# Mutating a minibinder against an alphaproteobacterial proteophosphoglycan

The target is a proteophosphoglycan from Alphaproteobacteria, possibly a single domain of it, and the binder is a 63-residue miniprotein.

Target sequence: MSSNEKTVDLAEKLWTRLRAGKPAGGRHPQICGDIPMSIGRDGTWFYQGGPIGRIELVKLFASVLQRDEEGGHWLVTPAEMARIEVEDVAFIAVELEKTGEGAASVIRFRTNIDQWVELDENHGLRVEHDPETGEPSPYVKLDRGLEARLNRAVFYQLVDMADELKEPETGKMRIGVYSHNQFFEIGTLEAGE

Starting design: RRRRRRRRRRRSEFDDHIDLLLNEDISHAEKIIIAERALKSSSAPEPDREIFRAFVPLLLRAQ

Folding the sequences together gives this model.
Amino acid sequence: MSSNEKTVDLAEKLWTRLRAGKPAGGRHPQICGDIPMSIGRDGTWFYQGGPIGRIELVKLFASVLQRDEEGGHWLVTPAEMARIEVEDVAFIAVELEKTGEGAASVIRFRTNIDQWVELDENHGLRVEHDPETGEPSPYVKLDRGLEARLNRAVFYQLVDMADELKEPETGKMRIGVYSHNQFFEIGTLEAGE
Amino acid sequence: RRRRRRRRRRRSEFDDHIDLLLNEDISHAEKIIIAERALKSSSAPEPDREIFRAFVPLLLRAQ
């Protein structure tokens, strides 16, 4: 499958997912190729190689951002879909707040564009580890297939409040946090460690 | 102590127009009017208006 054919296939799959359950007018958005926009590893947005410093513009473009099943990022409206390049993830979690106590507490993250997301069933955590160093890269799931990477300070706050939960079958220690009466794992220790 | 990089300037007429476009309750026709006002706003430098201009085709082709 050629590069153009794969791009069209991905765009059509994403559009079909977004329209699930909605009455359709029947037309697909026009695929307009790439817009000269990118998101760097630190969450900085660029247009034509220059950083976008005005957060209101970043918020505007972010409002139509979607991530497909293969990790590609798209600006999507009813009329058009345009692909942009994203180095890692679209957003950075830069602040953590916790309210309540125990398992019923609510943990929420604020992104670098001043949007808040609650840690819950639909916005869970995943942690990747560098295969050489073991260094963790923590992510929170957002809407529209998007993700935010937790900055170092936020992750350390999360680790500071973590609980240990022993699995009865294996004896393995799960390390994680509670939010909305759910346990969200951030790491593990083997039994007897 | 390092300054936070949330906001470096006072909010402007340009910013207000952009915030209105984030409101999902406005009509397509209203979005076009607001976009035209944002493009004419002298409260933002030309580089910012040029970036906003890249968003305009997404609005105009929404019909």
């Amino acid at each position: 499958m050629s590069s153009n054919e794969k791009t069209v296939d991905l765009a059509e799959k994403l559009w079909t997912r977004l329209r699930a359950g909605k009455p359709a007018g029947g037309r697909h958005p026009q695929i307009c190729g790439d817009i000269p926009m990118s998101i760097g590893r630190d969450g900085t947005w660029f247009y034509q190689g220059g950083p976008i410093g005005r957060i209101e513009l970043v918020k505007l473009f972010a409002s139509v951002l979607q991530r497909d099943e293969e990790g590609g990022h798209w600006l999507v409206t009813p009329a058009e879909m345009a692909r942009i390049e994203v180095e890692d993830v679209a957003f950075i979690a830069v602040e953590l707040e916790k309210t309540g106590e125990g398992a019923a507490s609510v943990i929420r993250f604020r992104t670098n564009i001043d949007q808040w997301v609650e840690l819950d069933e639909n916005h869970g955590l995943r942690v990747e580890h560098d295969p050489e160093t073991g260094e963790p890269s923590p992510y929170v799931k957002l809407d529209r297939g998007l993700e935010a990477r937790l900055n170092r300070a936020v992750f350390y706050q999360l680790v500071d409040m973590a609980d240990e939960l022993k699995e009865p079958e294996t004896g393995k220690m799960r390390i994680g946090v509670y939010s909305h009466n759910q346990f969200f794992e951030i790491g593990t220790l083997e039994a007897g460690e | 102590r390092r300054r936070r990089r949330r906001r470096r300037r006072r909010r402007s007429e340009f910013d207000d127009h952009i915030d209105l476009l984030l409101n999902e309750d406005i009509s397509h026709a209203e979005k076009i009017i607001i976009a035209e006002r944002a493009l004419k706003s002298s409260s933002a430098p030309e580089p910012d208006r040029e970036i906003f201009r890249a968003f305009v085709p997404l609005l105009l082709r929404a019909q």

The binder's first and third helices lie against a mostly hydrophobic patch. Its Phe14, Ile18, Leu22, Ile51, Phe52 and Phe55 together cover target Tyr47, Ile52, Leu57, Leu60, Phe61 and Val64. Salt bridges line the rim: binder Asp15 and Asp48 pair with target Arg54, binder Arg9 and Arg11 with target Glu56, and binder Arg61 with target Glu80.

All structures and outcomes here are computed, and none has been checked by experiment. Each mutant is built on the working design, the best so far, and its mutations are kept only if it comes out ahead.

## D15N, L22M, P47R

Binder Asp15 pairs with target Arg54 but also sits near the like-charged Glu56. Binder Leu22 rests on target Lys59 and Leu60, while binder Pro47 has no lasting contact.

Predicted affinity rises, and this mutant becomes the working design. Asn15 hydrogen-bonds to both Arg54 and Glu56, and Met22 keeps the leucine's partners. Arg47 lies against target Gly50 and hydrogen-bonds to the backbone there and at target Tyr47. Binder Arg11 loses its salt bridge. Relieved repulsion and new hydrogen bonds plausibly help, though no mutation can be credited alone.

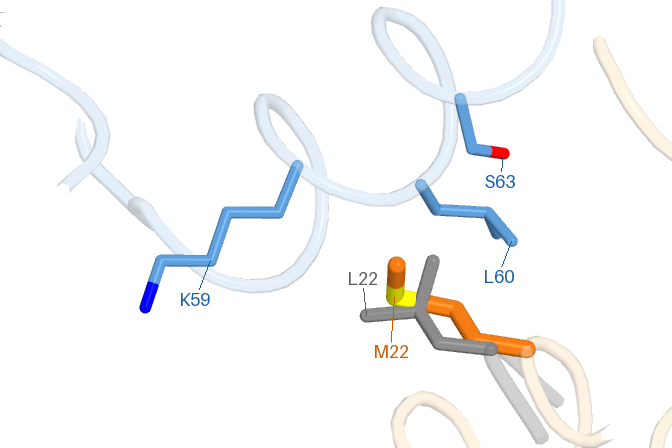
L22M beside target Lys59, Leu60 and Ser63, with the old side chain gray, the new one orange and target residues blue. In every panel, a dashed line is a polar contact in that particular model; the text goes by what most predictions agree on, which may be fewer bonds.

## R7H, S43H, L58I

Binder Arg7 is free of the target, and Ser43 grazes target Arg54. Binder Leu58 nestles against target Leu75 and Glu80, with a backbone hydrogen bond to Thr77.

The mutant is predicted to bind more weakly. Neither histidine settles on the target. Ile58 keeps the backbone bond but trades Leu75 and Glu80 for target Ile35, so branching near the backbone may suit this spot less well.

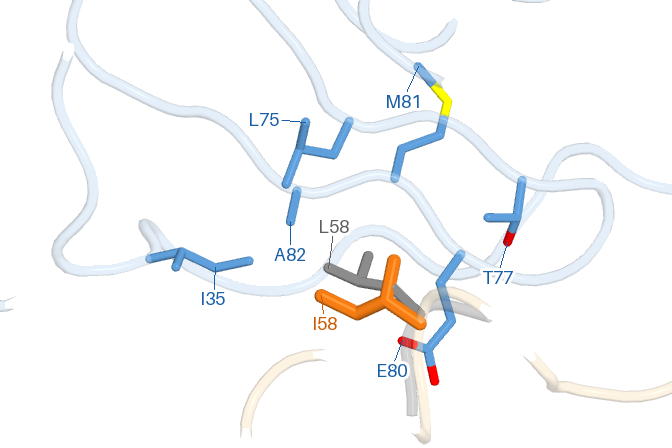
L58I among target Ile35, Leu75, Thr77 and Glu80.

## I18Y, L58Y

Binder Ile18 lies across target Glu56, Leu57 and Leu60, and binder Leu58 meets the strand residues Leu75, Thr77 and Glu80 of the target.

Predicted affinity falls sharply, and the binder can no longer be placed reliably. Either aromatic ring could be too bulky for a space that holds an aliphatic side chain.

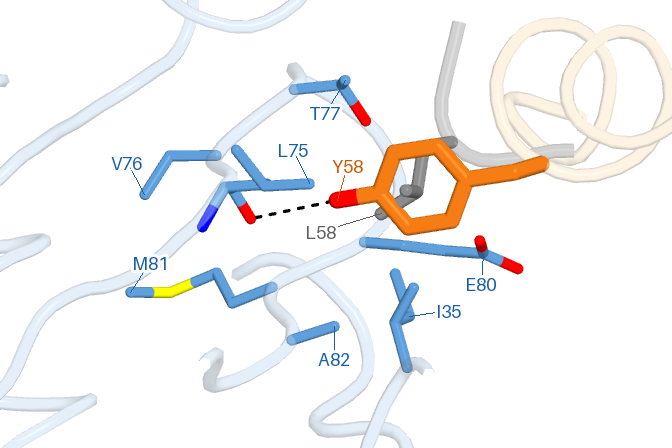
L58Y with target Ile35, Leu75, Thr77 and Glu80.

## F14Y, L21V, L58I

Binder Phe14 covers target Arg54 and Leu57, Leu21 brushes target Leu60, and Leu58 sits against target Leu75 and Glu80.

This combination scores far below the working design, with no dependable binding mode. The earlier mutant carrying L58I lost less, which suggests that the added hydroxyl at 14 or the shorter side chain at 21 contributes.

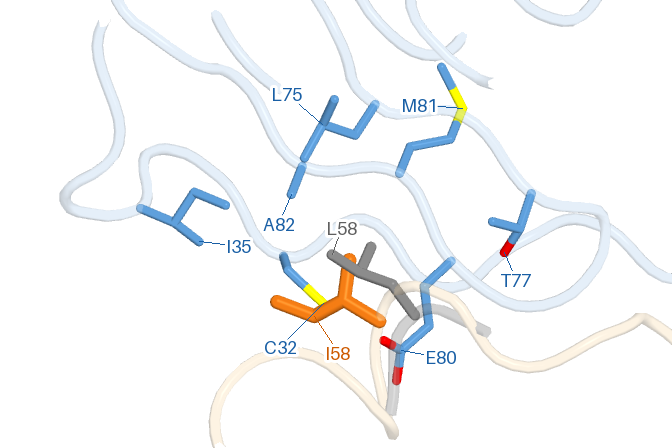
L58I near target Cys32, Ile35, Leu75, Thr77 and Glu80.

## A44Q, Q63D

Both binder residues lie in loops at the margin, Ala44 just reaching target Arg54 and Gln63 just reaching target Arg27.

The pair comes out behind in the prediction. Gln44 gains a hydrogen bond to Arg54, while Asp63 stays on the fringe of Arg27 without forming a salt bridge. These contacts do not explain the loss.

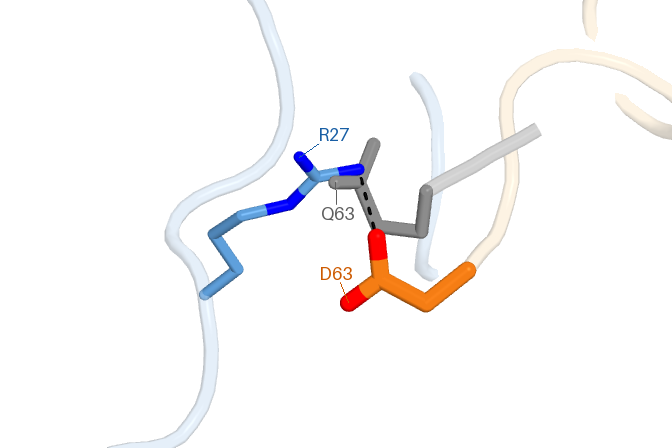
Q63D next to target Arg27.

## R47K, D48S

Binder Arg47 hydrogen-bonds to the target backbone at Tyr47 and Gly50, and binder Asp48 forms a salt bridge with target Arg54.

The change is predicted to be severely damaging, leaving the arrangement of the complex uncertain. Lysine has less hydrogen-bonding capacity than arginine and serine has no charge, so neighboring polar anchors may weaken together.

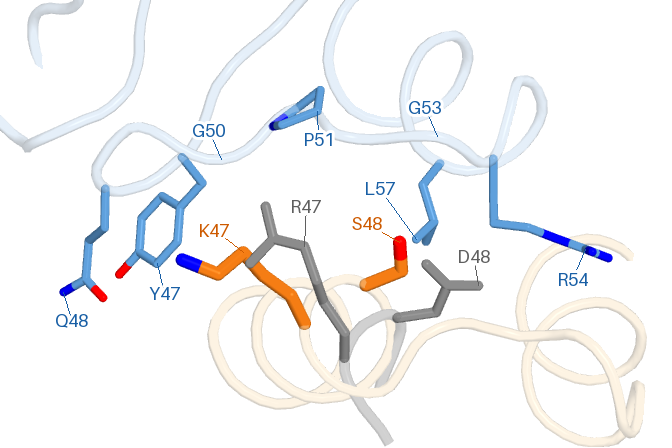
R47K and D48S with target Tyr47, Gln48, Gly50 and Arg54.

## D48T, L58E

Binder Asp48 pairs with target Arg54, and Leu58 contacts target Leu75 and Glu80.

Predicted affinity drops steeply, and no trustworthy placement emerges. Threonine cannot supply the salt bridge, and glutamate would put a negative charge beside a leucine and another glutamate. Either could account for the result.

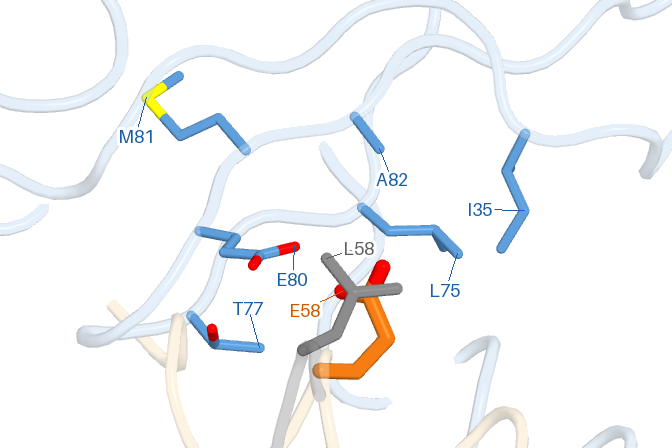
L58E superimposed on the earlier design's pose, with target Ile35, Leu75, Thr77 and Glu80.

## M22I, D48E, I51L

Binder Met22 rests on target Lys59 and Leu60, and Asp48 holds target Arg54. Binder Ile51 is tucked among target Tyr47, Ile52, Leu57 and Phe61.

Although each mutation is conservative, the mutant is predicted to bind much more weakly, and its position is unresolved. Charge and hydrophobicity are preserved, so side-chain length or branching probably matters at one or more of these sites.

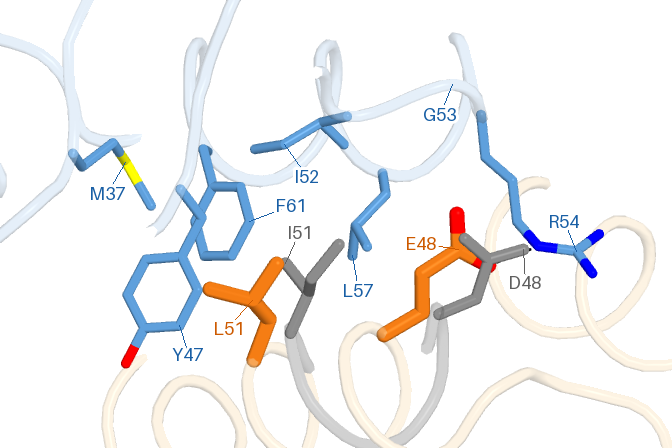
I51L and D48E among target Tyr47, Ile52, Arg54, Leu57 and Phe61.

## D19Q, P45I, E50R

Binder Asp19, Pro45 and Glu50 make only glancing contact with target Glu56, Arg54 and Gln48, respectively.

The mutant comes out far behind in the prediction. Gln19 and Ile45 remain peripheral, Arg50 finds no regular partner, and binder Arg47 loses its bond to the backbone of target Tyr47. Removing the proline or adding a positive charge nearby may unsettle the start of the third helix.

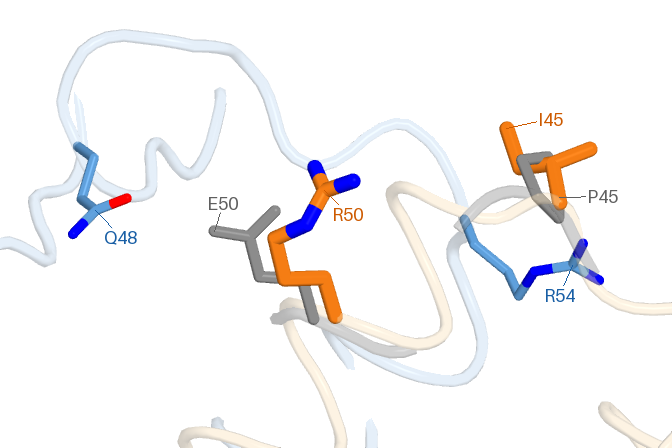
P45I and E50R with target Gln48 and Arg54.

## I18V, A44I, E50L

Binder Ile18 spans target Glu56, Leu57 and Leu60, whereas Ala44 and Glu50 only skim target Arg54 and Gln48.

The result is a large fall in predicted affinity, without a credible docked structure. Valine may underfill the space at 18, though the two hydrophobic additions at the rim could also be responsible.

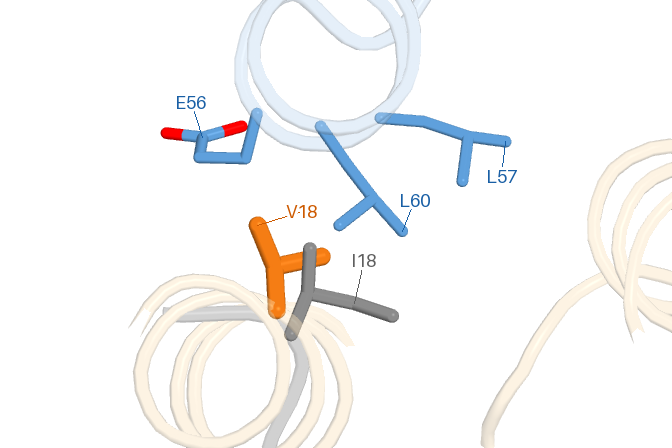
I18V against target Glu56, Leu57 and Leu60.

## R7T, M22Q

Binder Arg7 has no persistent partner, and Met22 lies over target Lys59 and Leu60.

These mutations are predicted to be tolerated, but bring no gain and are not kept. Thr7 stays free, Gln22 keeps the methionine's contacts, and binder Leu21 settles against target Leu60. Position 22 appears to accept a polar side chain of similar reach.

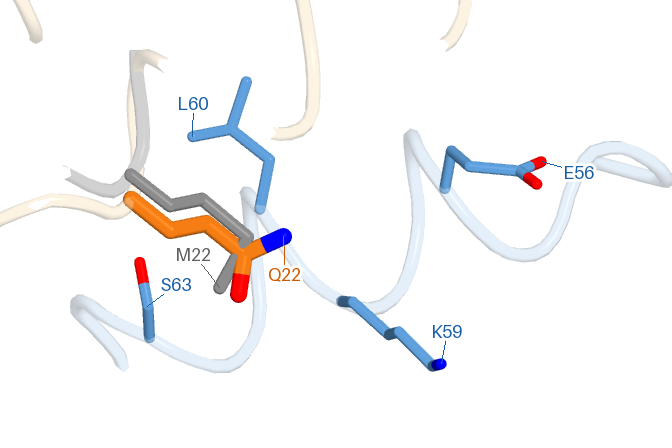
M22Q beside target Glu56, Lys59, Leu60 and Ser63.

## D48E, I51T

Binder Asp48 bridges to target Arg54, and Ile51 fills the space among target Tyr47, Ile52, Leu57 and Phe61.

The mutant scores well below the working design and cannot be docked with any certainty. Threonine would bring a smaller, polar side chain into a hydrophobic pocket. D48E is shared with an earlier large loss, so the longer acid is also suspect, though it is never tested alone.

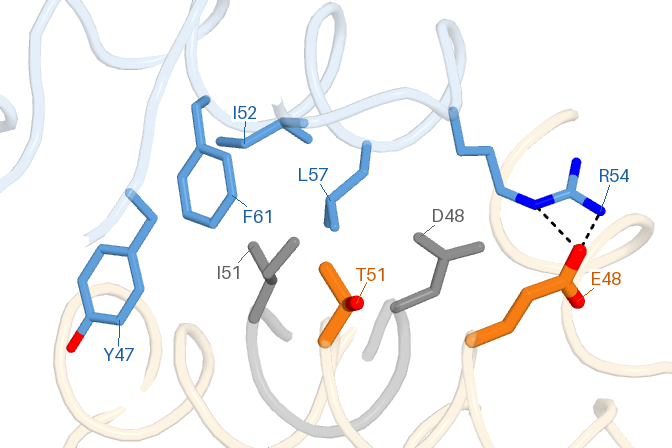
I51T and D48E with target Tyr47, Ile52, Arg54, Leu57 and Phe61.

## A44V, R61L

Binder Ala44 lightly touches target Arg54, and binder Arg61 forms a salt bridge with target Glu80.

Predicted affinity is essentially unchanged, and the working design stays. Val44 leans on Arg54, Leu61 only grazes target Ala79, and binder Ile18 loses contact with target Leu57. The salt bridge seems dispensable, unless the valine compensates for it.

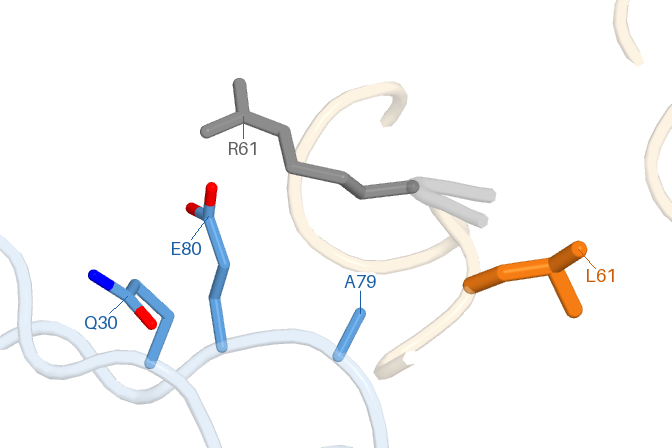
R61L near target Gln30, Ala79 and Glu80.

## A44Q, L58V

Binder Ala44 sits at the edge of target Arg54, while Leu58 reaches target Leu75 and Glu80.

The pair is predicted to be strongly damaging, and the binding mode becomes uncertain. A44Q appeared earlier in a milder loss, which casts suspicion on valine, perhaps too short to reach the leucine's partners.

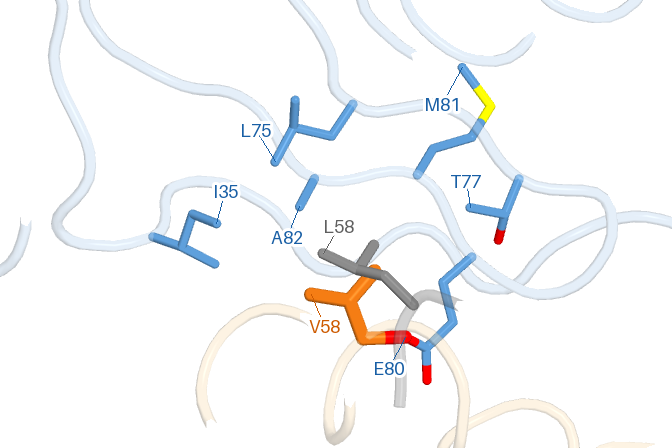
L58V with target Ile35, Leu75, Thr77 and Glu80.

## L21W, A54V

Binder Leu21 makes slight contact with target Leu60, and binder Ala54 sits against target Tyr47.

The mutant is predicted to bind far more weakly. Trp21 remains marginal, Val54 adds target Phe61, and binder Leu59 meets target Thr77, but binder Met22 loses target Lys59. The extra bulk may shift how the helices sit, outweighing the new contacts.

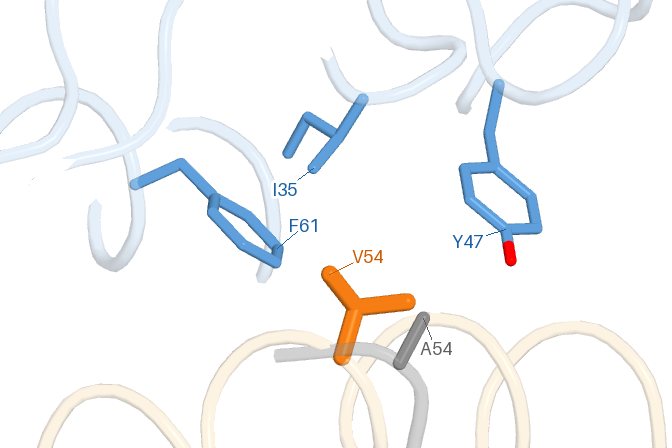
A54V among target Ile35, Tyr47 and Phe61.

## N15H, F55M, P57N

Binder Asn15 hydrogen-bonds to target Arg54 and Glu56. Binder Phe55 covers target Leu60, Phe61 and Val64, and Pro57 skirts target Ala79 and Glu80.

Predicted affinity falls a long way. His15 gives up the hydrogen bonds and meets target Leu60, Met55 misses Val64, and Asn57 only brushes Glu80. Binder Ile18 loses target Glu56 and Leu57, and Met22 loses target Lys59. Binder Ser12 and Leu59 pick up target Glu56 and Thr77, respectively, but the overall pattern suggests a displaced first helix.

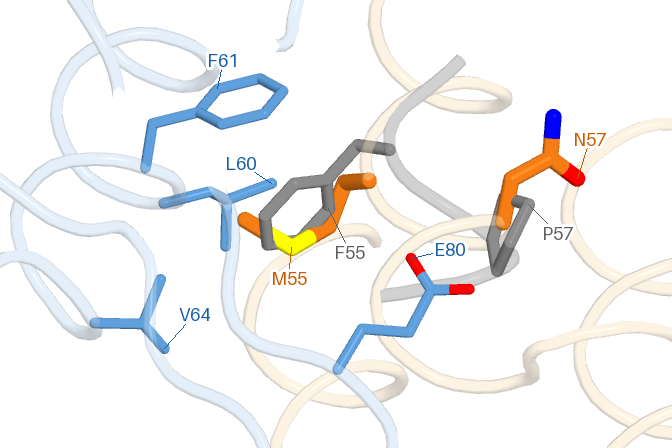
F55M and P57N with target Leu60, Phe61, Val64 and Glu80.

## H28Y, L60D

Neither binder His28, in the second helix, nor binder Leu60, in the terminal loop, has a stable contact with the target.

The change is predicted to be advantageous, and the mutant becomes the working design. Tyr28 stays off the target, while Asp60 rests against target Pro78. That contact, or the removal of a possibly exposed leucine, may help, but an indirect effect of Tyr28 cannot be excluded.

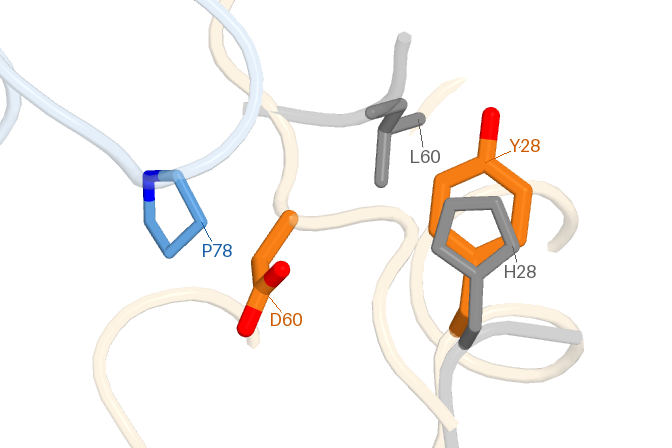
L60D and H28Y, with the old binder superimposed on the new pose and target Pro78 drawn.

## The final design

The best design carries D15N, L22M, H28Y, P47R and L60D. It scores far above the start in the prediction, and its interface is modelled with confidence.

Final sequence: RRRRRRRRRRRSEFNDHIDLLMNEDISYAEKIIIAERALKSSSAPERDREIFRAFVPLLDRAQ

The hydrophobic core persists, and binder Met22 also reaches target Ser63. Binder Arg61 now sits near the like-charged target Arg27 and no longer pairs with Glu80.

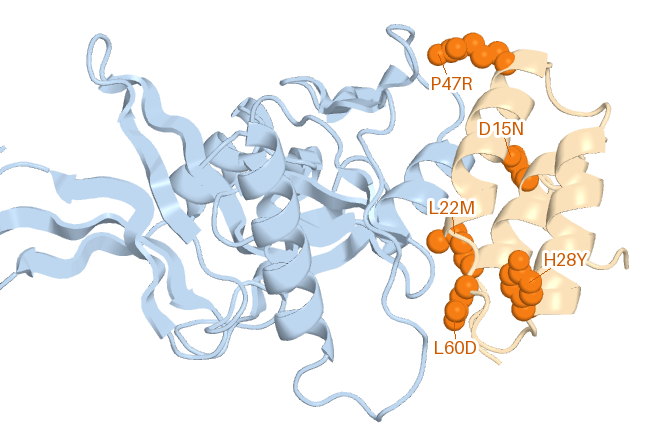
The whole final complex, with the target pale blue, the binder pale orange and side chains that differ from the start as orange spheres.

## What the target wants

The predictions favor closely fitted hydrophobic side chains over target Tyr47, Ile52, Leu57, Leu60, Phe61 and Val64. On the binder, that means phenylalanines at 14, 52 and 55, isoleucines at 18 and 51, and a small alanine at 54. Leucine is preferred at 58, facing target Leu75, Thr77 and Glu80, where every mutant with a replacement scores lower.

At the rim, they favor a neutral hydrogen-bonding Asn15 between target Arg54 and Glu56, a short acidic Asp48 against Arg54, and Arg47 reaching the target backbone. Binder positions 7, 22 and 61 look more forgiving, and Tyr28 with Asp60 is favored as a pair.

The predictions argue against resizing core side chains, making them polar, or removing the polar anchors, and an extra contact does not by itself improve predicted binding. Because every mutant combines mutations, these preferences for individual positions remain inferences.